The target is acyl carrier protein.

Target sequence: MSDQIFQRVKQIIVKQLGVDEDKVTLEARFIDDLGADSLDTVEVVMAFEEEFGCEISDDASQKIMSVQDAVSFLSENATK

Starting nanobody binder, numbered sequentially along the chain: EVQLVESGGGQVETGGSLRLSCQASGSTFSSYSMAWFRQRPGKEREFVATIKSDTGRITYGSSVKGRFTISRDNAKSTVYLQMNSLKPEDTAVYYCYAYTFDDKSWGQGTQVTVSS

Backbone model:
């Protein structure tokens, strides 16, 4: 379950940020490790919402700083 | 790939209104979620509003909530941004943005200037 979500999350991050797949680990942080800027993080969150069929509030998105954070949130909230 | 062209920008006095339009071409518009972003002088591009393709769900940035309204007309392949109660702080280049989970496209931008 979480591994399937992780793989889907990883593919979105690779596409949206243009990073190598092997850099997308659960511990990787969007800004510090994957080179995202503030616009990138908004775009990535919007892509997560689209793929997983859920809403990610402003408050929730502020708490999503690493790949693990995203996987944990989407595991609890995905409808697709 | 979808191509986007914004229009409707211009100069308006504080308290005024403008309606922006963004015309899409080159792809199936109805499958894209649509958004507006803006870039104020000296600032990074920031989120303004989005309208989802599948649910129609609408979300606004906190600085524009209650004043701006996003809408879409799939038959015309067009997204709109109705901007009311404009403030000088709303002066920016406004960009249309189309996205799916694995694709994205930006418009060229349209200038909005709000004078005091």
């Amino acid at each position: 379950m979480s591994d399937q979500i992780f793989q889907r999350v990883k593919q979105i991050i690779v596409k949206q940020l243009g990073v190598d797949e092997d850099k997308v680990t659960l511990e990787a942080r969007f800004i510090d490790d994957l080179g995202a800027d503030s616009l990138d993080t908004v775009e990535v969150v919007m892509a997560f919402e689209e793929e997983f069929g859920c809403e990610i509030s402003d408050d929730a998105s502020q708490k999503i700083m690493s790949v693990q954070d995203a996987v944990s949130f989407l595991s609890e909230n995905a409808t697709k | 790939e979808v191509q986007l062209v914004e229009s409707g920008g211009g100069q308006v006095e504080t308290g005024g209104s403008l309606r922006l339009s963004c015309q899409a071409s080159g792809s199936t518009f109805s499958s894209y979620s649509m958004a507006w972003f803006r870039q104020r002088p000296g600032k990074e591009r920031e989120f303004v509003a989005t309208i989802k393709s599948d649910t129609g769900r609408i979300t606004y940035g906190s600085s524009v909530k209650g004043r701006f309204t996003i809408s879409r007309d799939n038959a015309k392949s067009t997204v709109y941004l109705q901007m009311n109660s404009l403030k000088p702080e709303d002066t920016a280049v406004y960009y249309c943005y189309a996205y799916t989970f694995d694709d994205k496209s930006w418009g060229q931008g349209t200038q909005v200037t709000v004078s005091s």

All structures and binding effects here are computed estimates that experiments would have to confirm.

Binder Tyr97 hydrogen-bonds to target Glu43 and rests against it and Met46, while binder Tyr99 also leans on Met46. How would Y97R/Y99R change the interaction with the target?

It is predicted to weaken it, so the starting design remains the parent sequence, the best so far and the base for further edits. No reliable bound arrangement emerges. Arginine might seem suited to an acidic target, but the aromatic rings probably cover the nonpolar methionine better.

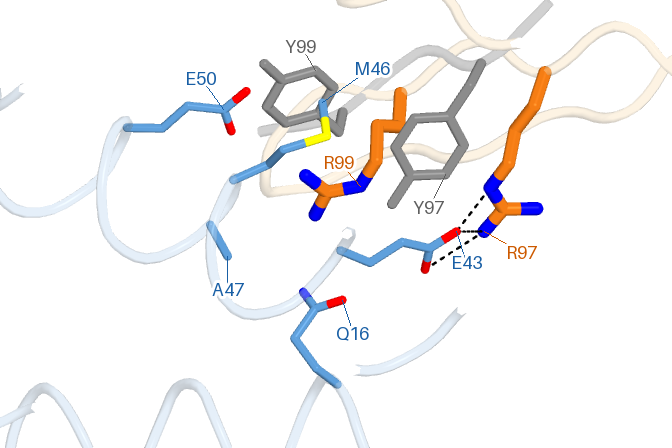
Y97R/Y99R near target Glu43, Met46 and Glu50, with old side chains gray, new ones orange and target residues blue. Here and below, any dashes link polar atoms that lie close in one sampled model; only those that persist from model to model count as bonds in the text.

Binder Arg57 forms salt bridges with target Glu49 and Glu55, and binder Tyr97 hydrogen-bonds to target Glu43. Would R57L/Y97F be worth keeping?

Not especially; predicted binding barely changes, and the parent sequence stays. Leu57 rests against target Glu55, Phe97 retains the ring's packing, and binder Lys104 and Trp106 add contacts with target Glu43. These may offset the lost polar bonds.

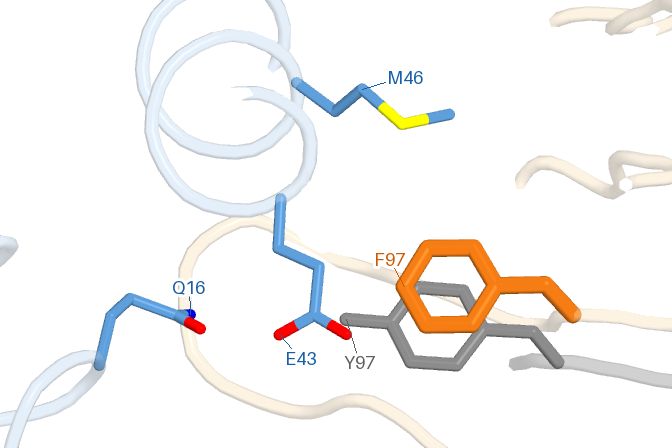
Y97F beside target Gln16, Glu43 and Met46.

Binder Ser53, in the CDR2 loop, only grazes target Glu50. Does the S53K variant lose or gain affinity relative to the parent sequence?

It loses predicted affinity and is dropped. The binder cannot be placed with confidence, so contacts offer no explanation. A nearby glutamate evidently does not guarantee that a lysine helps.

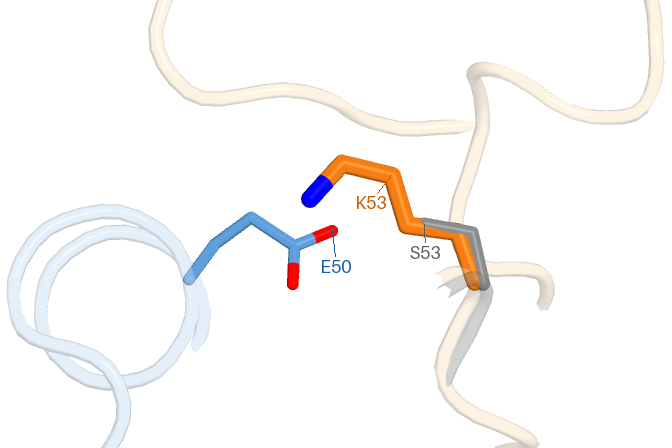
S53K near target Glu50, overlaid on the parent's pose.

Binder Thr50 lightly touches target Met46, Lys52 pairs with target Glu49, and Phe101 lies against target Glu51. What would T50I/K52Q/F101L do to the interaction?

It would weaken it, according to the prediction, and the edits are discarded. No dependable complex is found. Neutral glutamine cannot keep the lysine's salt bridge, a plausible cost, though the three edits cannot be separated.

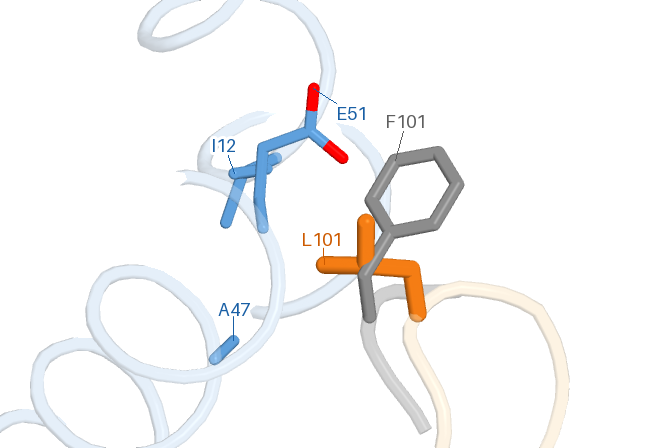
F101L near target Ile12, Ala47 and Glu51, overlaid on the parent's pose.

Binder Lys52 has its salt bridge to target Glu49, while Thr100 in the CDR3 loop skims target Gln16 and Glu50. If K52W/T100R were adopted, would it be worth keeping?

No, computed binding declines, and the variant has no well-defined placement. Trading a charge pair for a bulky ring may hurt, and so may the long arginine in CDR3.

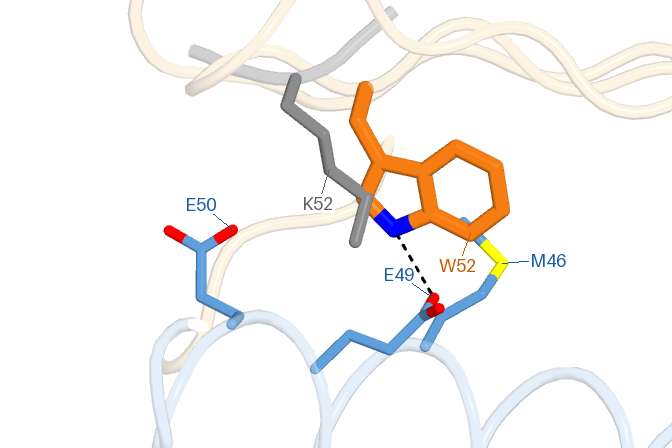
K52W beside target Met46, Glu49 and Glu50.

Binder Ser33, in CDR1, hydrogen-bonds to target Glu50, and binder Asp102 just reaches target Lys15. Is affinity lost or gained with S33N/D102E?

A loss is predicted, so the parent sequence stands. The new contacts are uncertain. Both edits lengthen a polar side chain, which could spoil the fit at either site.

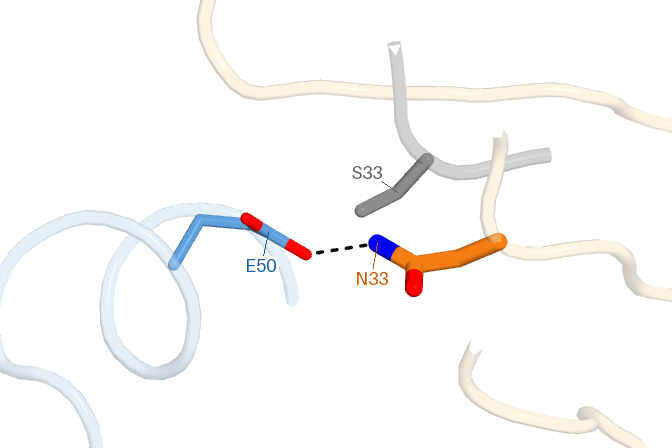
S33N beside target Glu50.

Binder Ser33 bonds to target Glu50, and the ring of binder Phe101 sits against target Glu51. How would S33G/F101S alter the interaction?

It is expected to strengthen it, and this variant becomes the parent sequence. Ser101 nestles against target Ile12 and Glu51 and hydrogen-bonds to the latter. Gly33 hardly meets target Glu50, but binder Ser53 now bonds to it, and binder Asp102 settles against target Lys15. A hydroxyl plausibly suits the Glu51 carboxylate better than a phenyl ring does, although neither edit is tested alone.

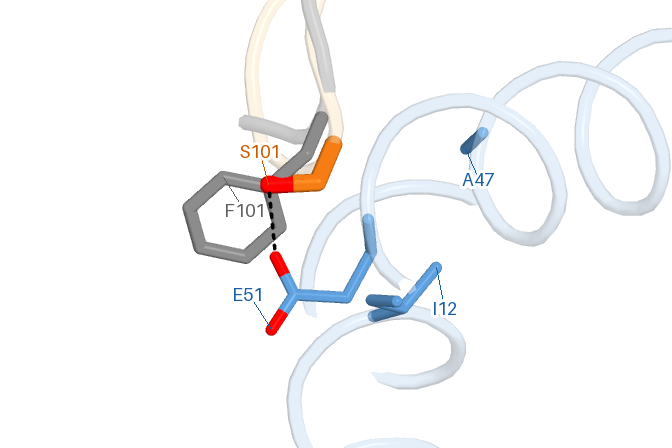
F101S among target Ile12, Ala47 and Glu51.

Binder Ala35 grazes target Met46, and Arg57 now touches target Glu55 and bonds to the backbone of Cys54. Binder Tyr97 engages target Glu43 and Met46, while Thr100 skims target Gln16, Ala47 and Glu50. Is A35Y/R57Y/Y97F/T100S worth adopting?

No, predicted binding falls sharply, and no credible complex remains. Either new tyrosine could crowd the interface, but this variant alone cannot assign the blame.

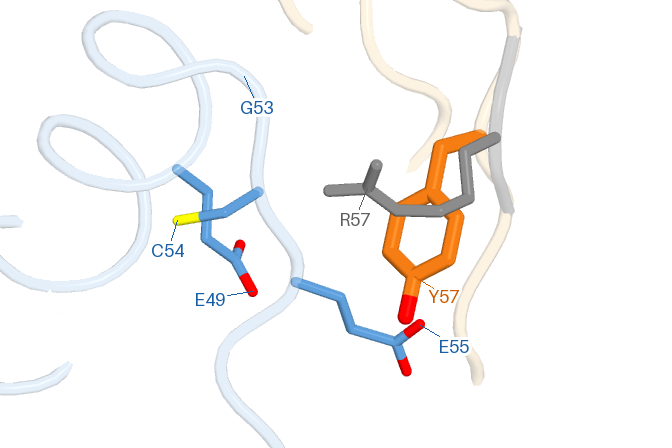
R57Y near target Glu49, Cys54 and Glu55, overlaid on the parent's pose.

Binder Tyr99 lies across target Met46 and Glu50. Does Y99L lose or gain affinity?

It loses affinity in the prediction, so tyrosine stays. With no trustworthy pose, the reason is an inference: hydrophobicity alone seems insufficient, and branched leucine may cover this helix less well than a broad, flat tyrosine.

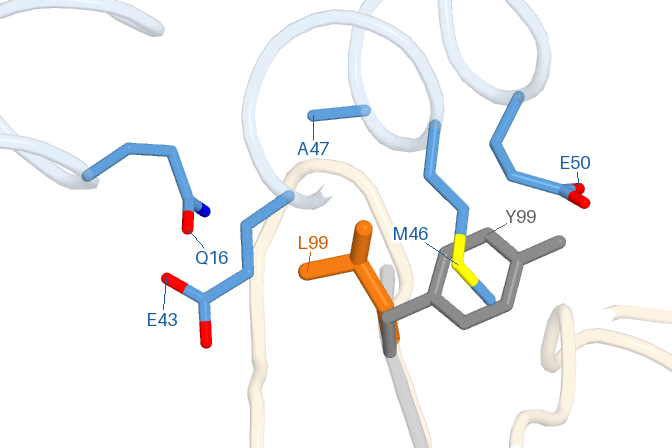
Y99L near target Glu43, Met46, Ala47 and Glu50.

Binder Lys52 rests on target Glu49 and forms a salt bridge with it. How would K52R change the interaction?

It likely wouldn't change the computed binding, and the parent sequence keeps lysine. Arg52 makes the same salt bridge, suggesting that either positive side chain serves in these surroundings.

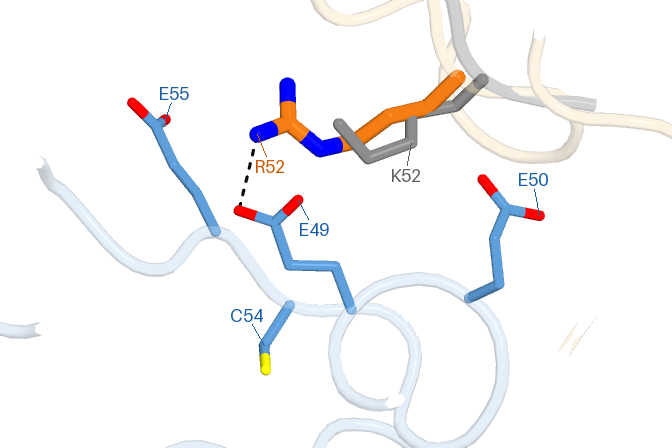
K52R near target Glu49, Glu50 and Glu55.

Binder Ala35, in CDR1, makes only glancing contact with target Met46. Would A35Y by itself be worth keeping?

No, modelled binding declines steeply, with no reliable placement of the binder. There is probably too little room for a ring here. This edit alone could account for the large loss in the earlier variant that contains it.

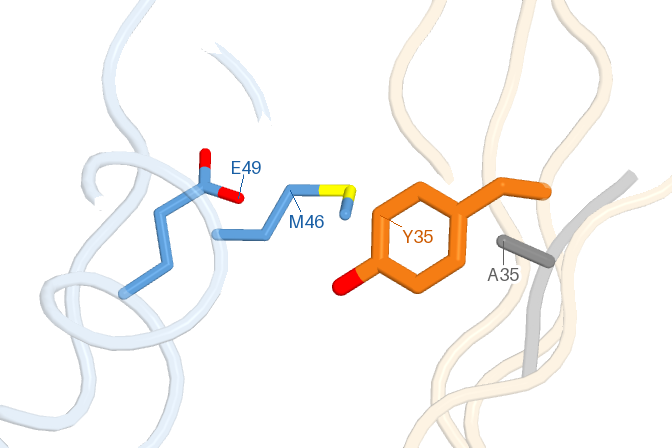
A35Y beside target Met46 and Glu49.

Binder Asp102, in CDR3, lies against target Lys15. Does D102M lower or raise affinity relative to the parent sequence?

It raises predicted affinity greatly and is carried forward. Met102 spreads over target Gln11, Ile12 and Lys15. Hydrogen bonds also appear from the backbone of binder Ser101 to target Gln16, and from binder Trp106 to target Glu43. Although aspartate looks like a natural partner for lysine, this helical patch seems to prefer a flexible nonpolar chain that can cover the isoleucine and the carbon stems of its neighbours.

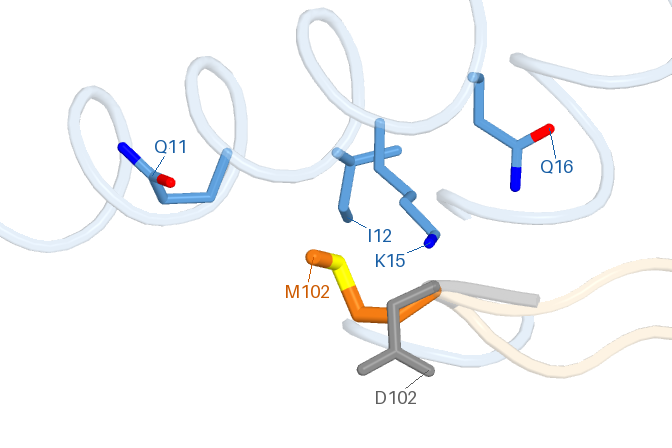
D102M among target Gln11, Ile12, Lys15 and Gln16.

Binder Lys52 pairs with target Glu49, while binder Ser101 touches target Ile12 and bonds to Gln16 and Glu51. How would K52P/S101N affect the interaction?

It is computed to weaken it, and neither edit is kept. Asn101 still bonds to target Glu51 but leaves Ile12, and Pro52 merely brushes target Glu50. Salt bridges vanish at position 52, between binder Asp54 and target Lys80, and between binder Arg57 and target Glu55. Proline may be disturbing CDR2 as well as removing a charge.

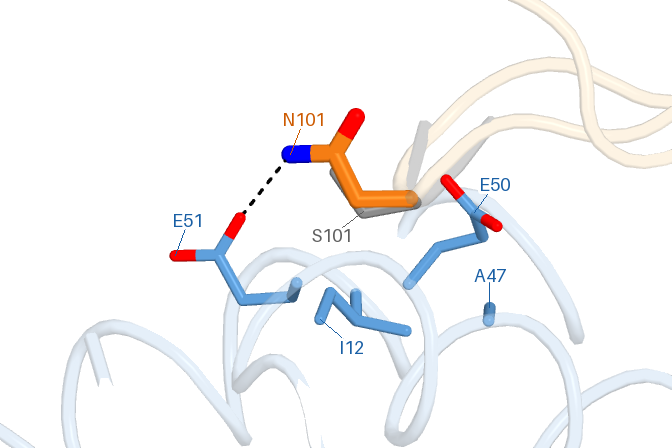
S101N near target Ile12, Glu50 and Glu51.

Binder Lys52 and Arg57 pair with target Glu49 and Glu55, respectively. Binder Gly33 and Thr100 both graze target Glu50, the threonine also skimming Gln16 and Ala47. Would G33S/K52R/R57I/T100S be worth adopting?

Yes, predicted binding improves, giving a new parent sequence. Ser33 regains its hydrogen bond to target Glu50 as binder Ser53 lets go. Arg52 bridges to target Glu50 and Glu55 and bonds to the Glu49 backbone, while Ile57 and Ser100 make only faint contact. The rearranged polar network may explain the gain, but no single edit can claim it.

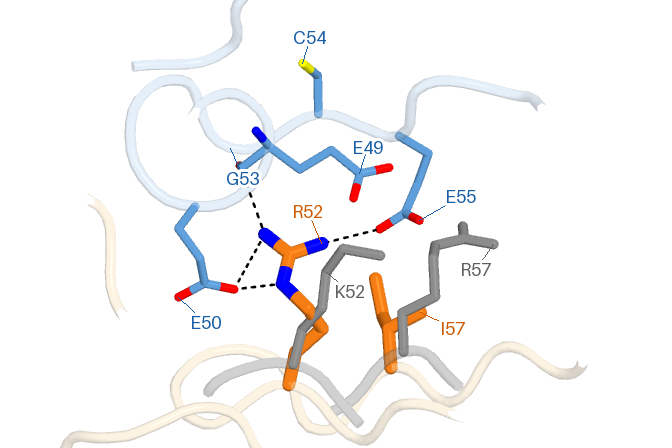
K52R/R57I near target Glu49, Glu50 and Glu55.

Binder Arg52 now engages target Glu49, Glu50 and Glu55. Does the R52K variant lose or gain affinity?

It gains predicted affinity, and lysine returns to the parent sequence. Lys52 shows just a salt bridge to target Glu49, so the contacts do not readily explain the improvement. The same pair of residues looked equivalent earlier, which suggests that the preference depends on their neighbours.

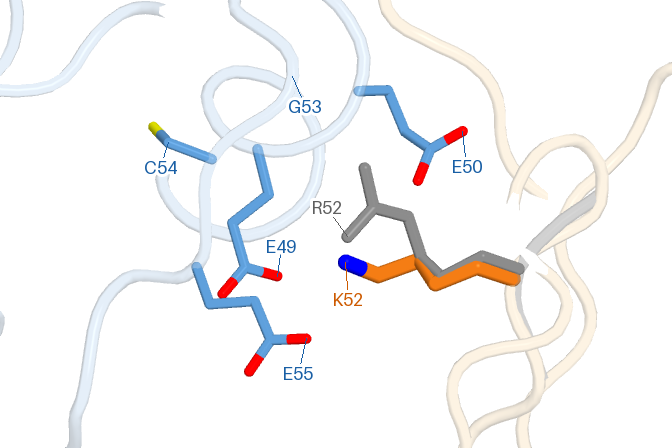
R52K near target Glu49, Glu50 and Glu55.

Binder Asp54 pairs with target Lys80 but sits close to the like-charged target Glu50. Binder Thr59 has no lasting target contact, and Ser100 skims target Gln16, Ala47 and Glu50. How would D54E/T59K/S100T change the interaction?

It is predicted to strengthen it, and all three edits are kept. Glu54 holds the Lys80 bridge without the close approach to Glu50, Lys59 adds a bridge to target Glu49, and binder Phe47 meets target Met46. Thr100 remains peripheral. Better charge matching in CDR2 is a likely reason, though the edits are not isolated.

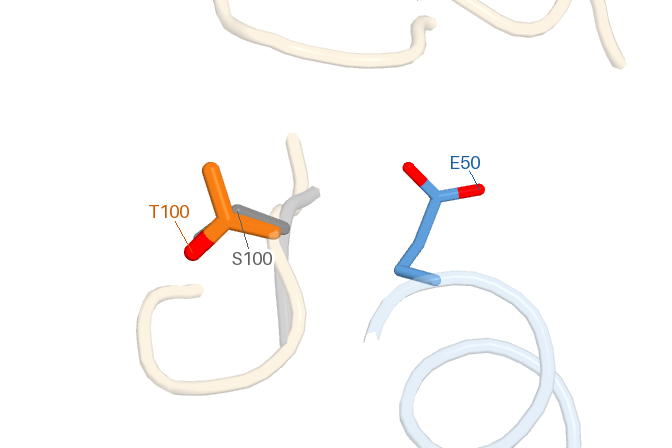
S100T beside target Glu50.

Binder Tyr97 covers target Glu43 and Met46, Tyr99 covers target Met46 and Glu50, and Ser101 hydrogen-bonds to target Glu51. Should Y97W/Y99F/S101D be kept?

No, expected binding drops a long way, and the bound geometry is unresolved. Aspartate may be repelled by the target's glutamates, tryptophan may be too large, and phenylalanine lacks a possibly useful hydroxyl.

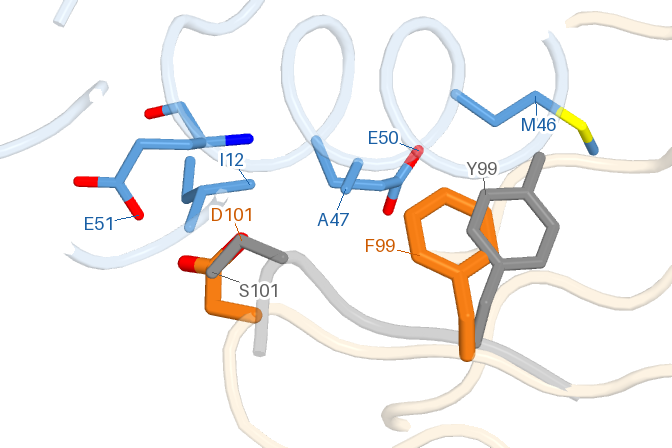
Y99F/S101D near target Met46, Glu50 and Glu51, overlaid on the parent's pose.

Binder Lys52 now bridges to target Glu49 and Glu55, and binder Lys59 also pairs with Glu49. Is affinity lost or gained with K52R/K59L?

A large loss is predicted, so both lysines stay. Arg52 turns to target Glu50 and the backbones of Glu49 and Cys54, while Leu59 rests on target Glu55. Binder Phe37 loses its packing with target Leu39, as does binder Ile57 with Glu55. Giving up both salt bridges to Glu49 probably contributes.

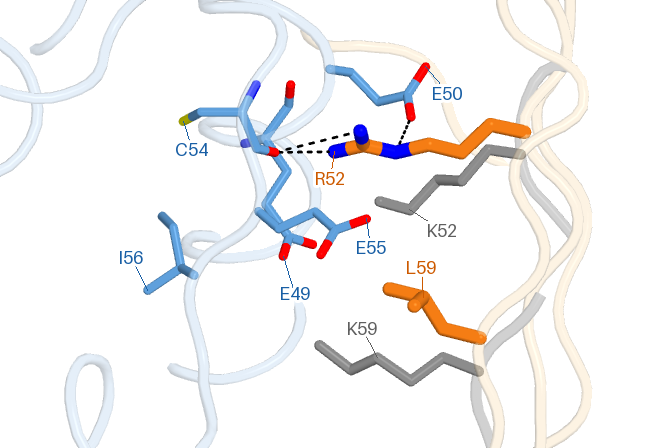
K52R/K59L near target Glu49, Glu50, Cys54 and Glu55.

Binder Lys52 pairs with target Glu49 and Glu55, and binder Ile57 leans on the latter. In CDR3, Tyr99 covers target Met46 and Glu50, while Thr100 grazes target Gln16, Ala47 and Glu50. What would K52L/I57S/Y99D/T100L do to the interaction?

It is predicted to weaken it severely, and the parent sequence is unchanged. No convincing pose is found. Removing a positive charge and replacing an aromatic ring with an acid both seem ill suited to this acidic surface.

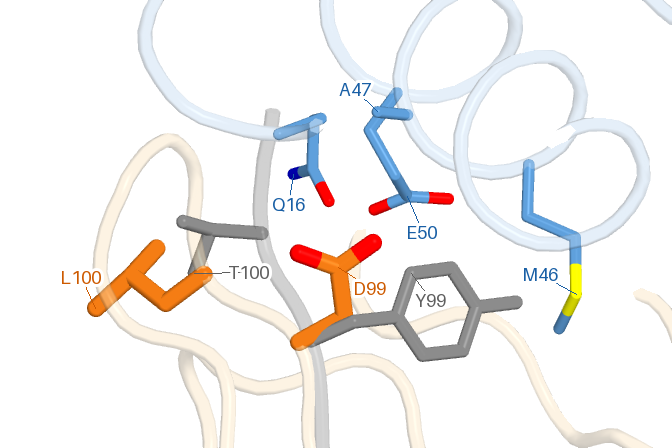
Y99D/T100L near target Gln16, Met46 and Glu50, overlaid on the parent's pose.

The best design overall carries D54E/R57I/T59K/F101S/D102M. It has a confidently modelled interface and is predicted to bind far better than the starting nanobody.

Final sequence: EVQLVESGGGQVETGGSLRLSCQASGSTFSSYSMAWFRQRPGKEREFVATIKSETGIIKYGSSVKGRFTISRDNAKSTVYLQMNSLKPEDTAVYYCYAYTSMDKSWGQGTQVTVSS

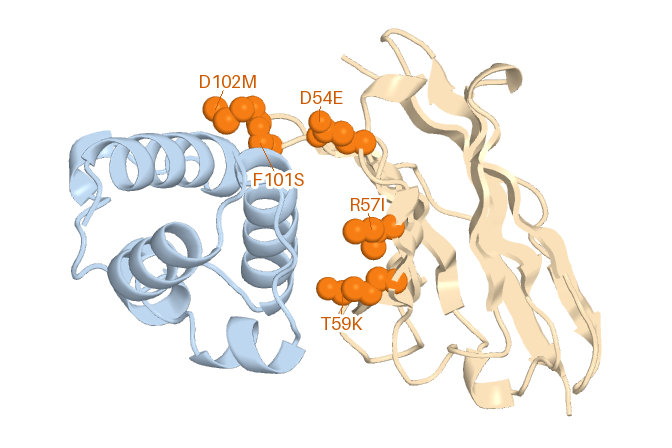
The whole final complex, with the target pale blue, the binder pale orange and side chains that differ from the start as orange spheres.

The predictions favor a binder that covers target Leu39, Val42 and Met46 with aromatic side chains, here framework Phe37, Phe47 and Trp106 together with Tyr97 and Tyr99 in CDR3. Position 99 prefers tyrosine to leucine, while position 97 appears to tolerate phenylalanine. The clearest single gain comes from methionine at binder position 102, which extends the packing to target Gln11, Ile12 and Lys15.

Around this core, they favor well-placed polar partners. Binder Lys52 and Lys59 serve the target's Glu49 and Glu55 patch, binder Lys104 pairs with target Glu43, and binder Glu54 pairs with target Lys80. Serines at binder positions 33 and 101 offer small hydrogen-bond donors to target Glu50 and Glu51.

They disfavor a bulky ring at binder position 35. Variants that remove the positive charge at 52 or put an acid at 99 or 101 also fare poorly, although always alongside other edits. Positive charge added indiscriminately, as with lysine at 53 or arginines in place of the two CDR3 tyrosines, lowers predicted binding even on this acidic target.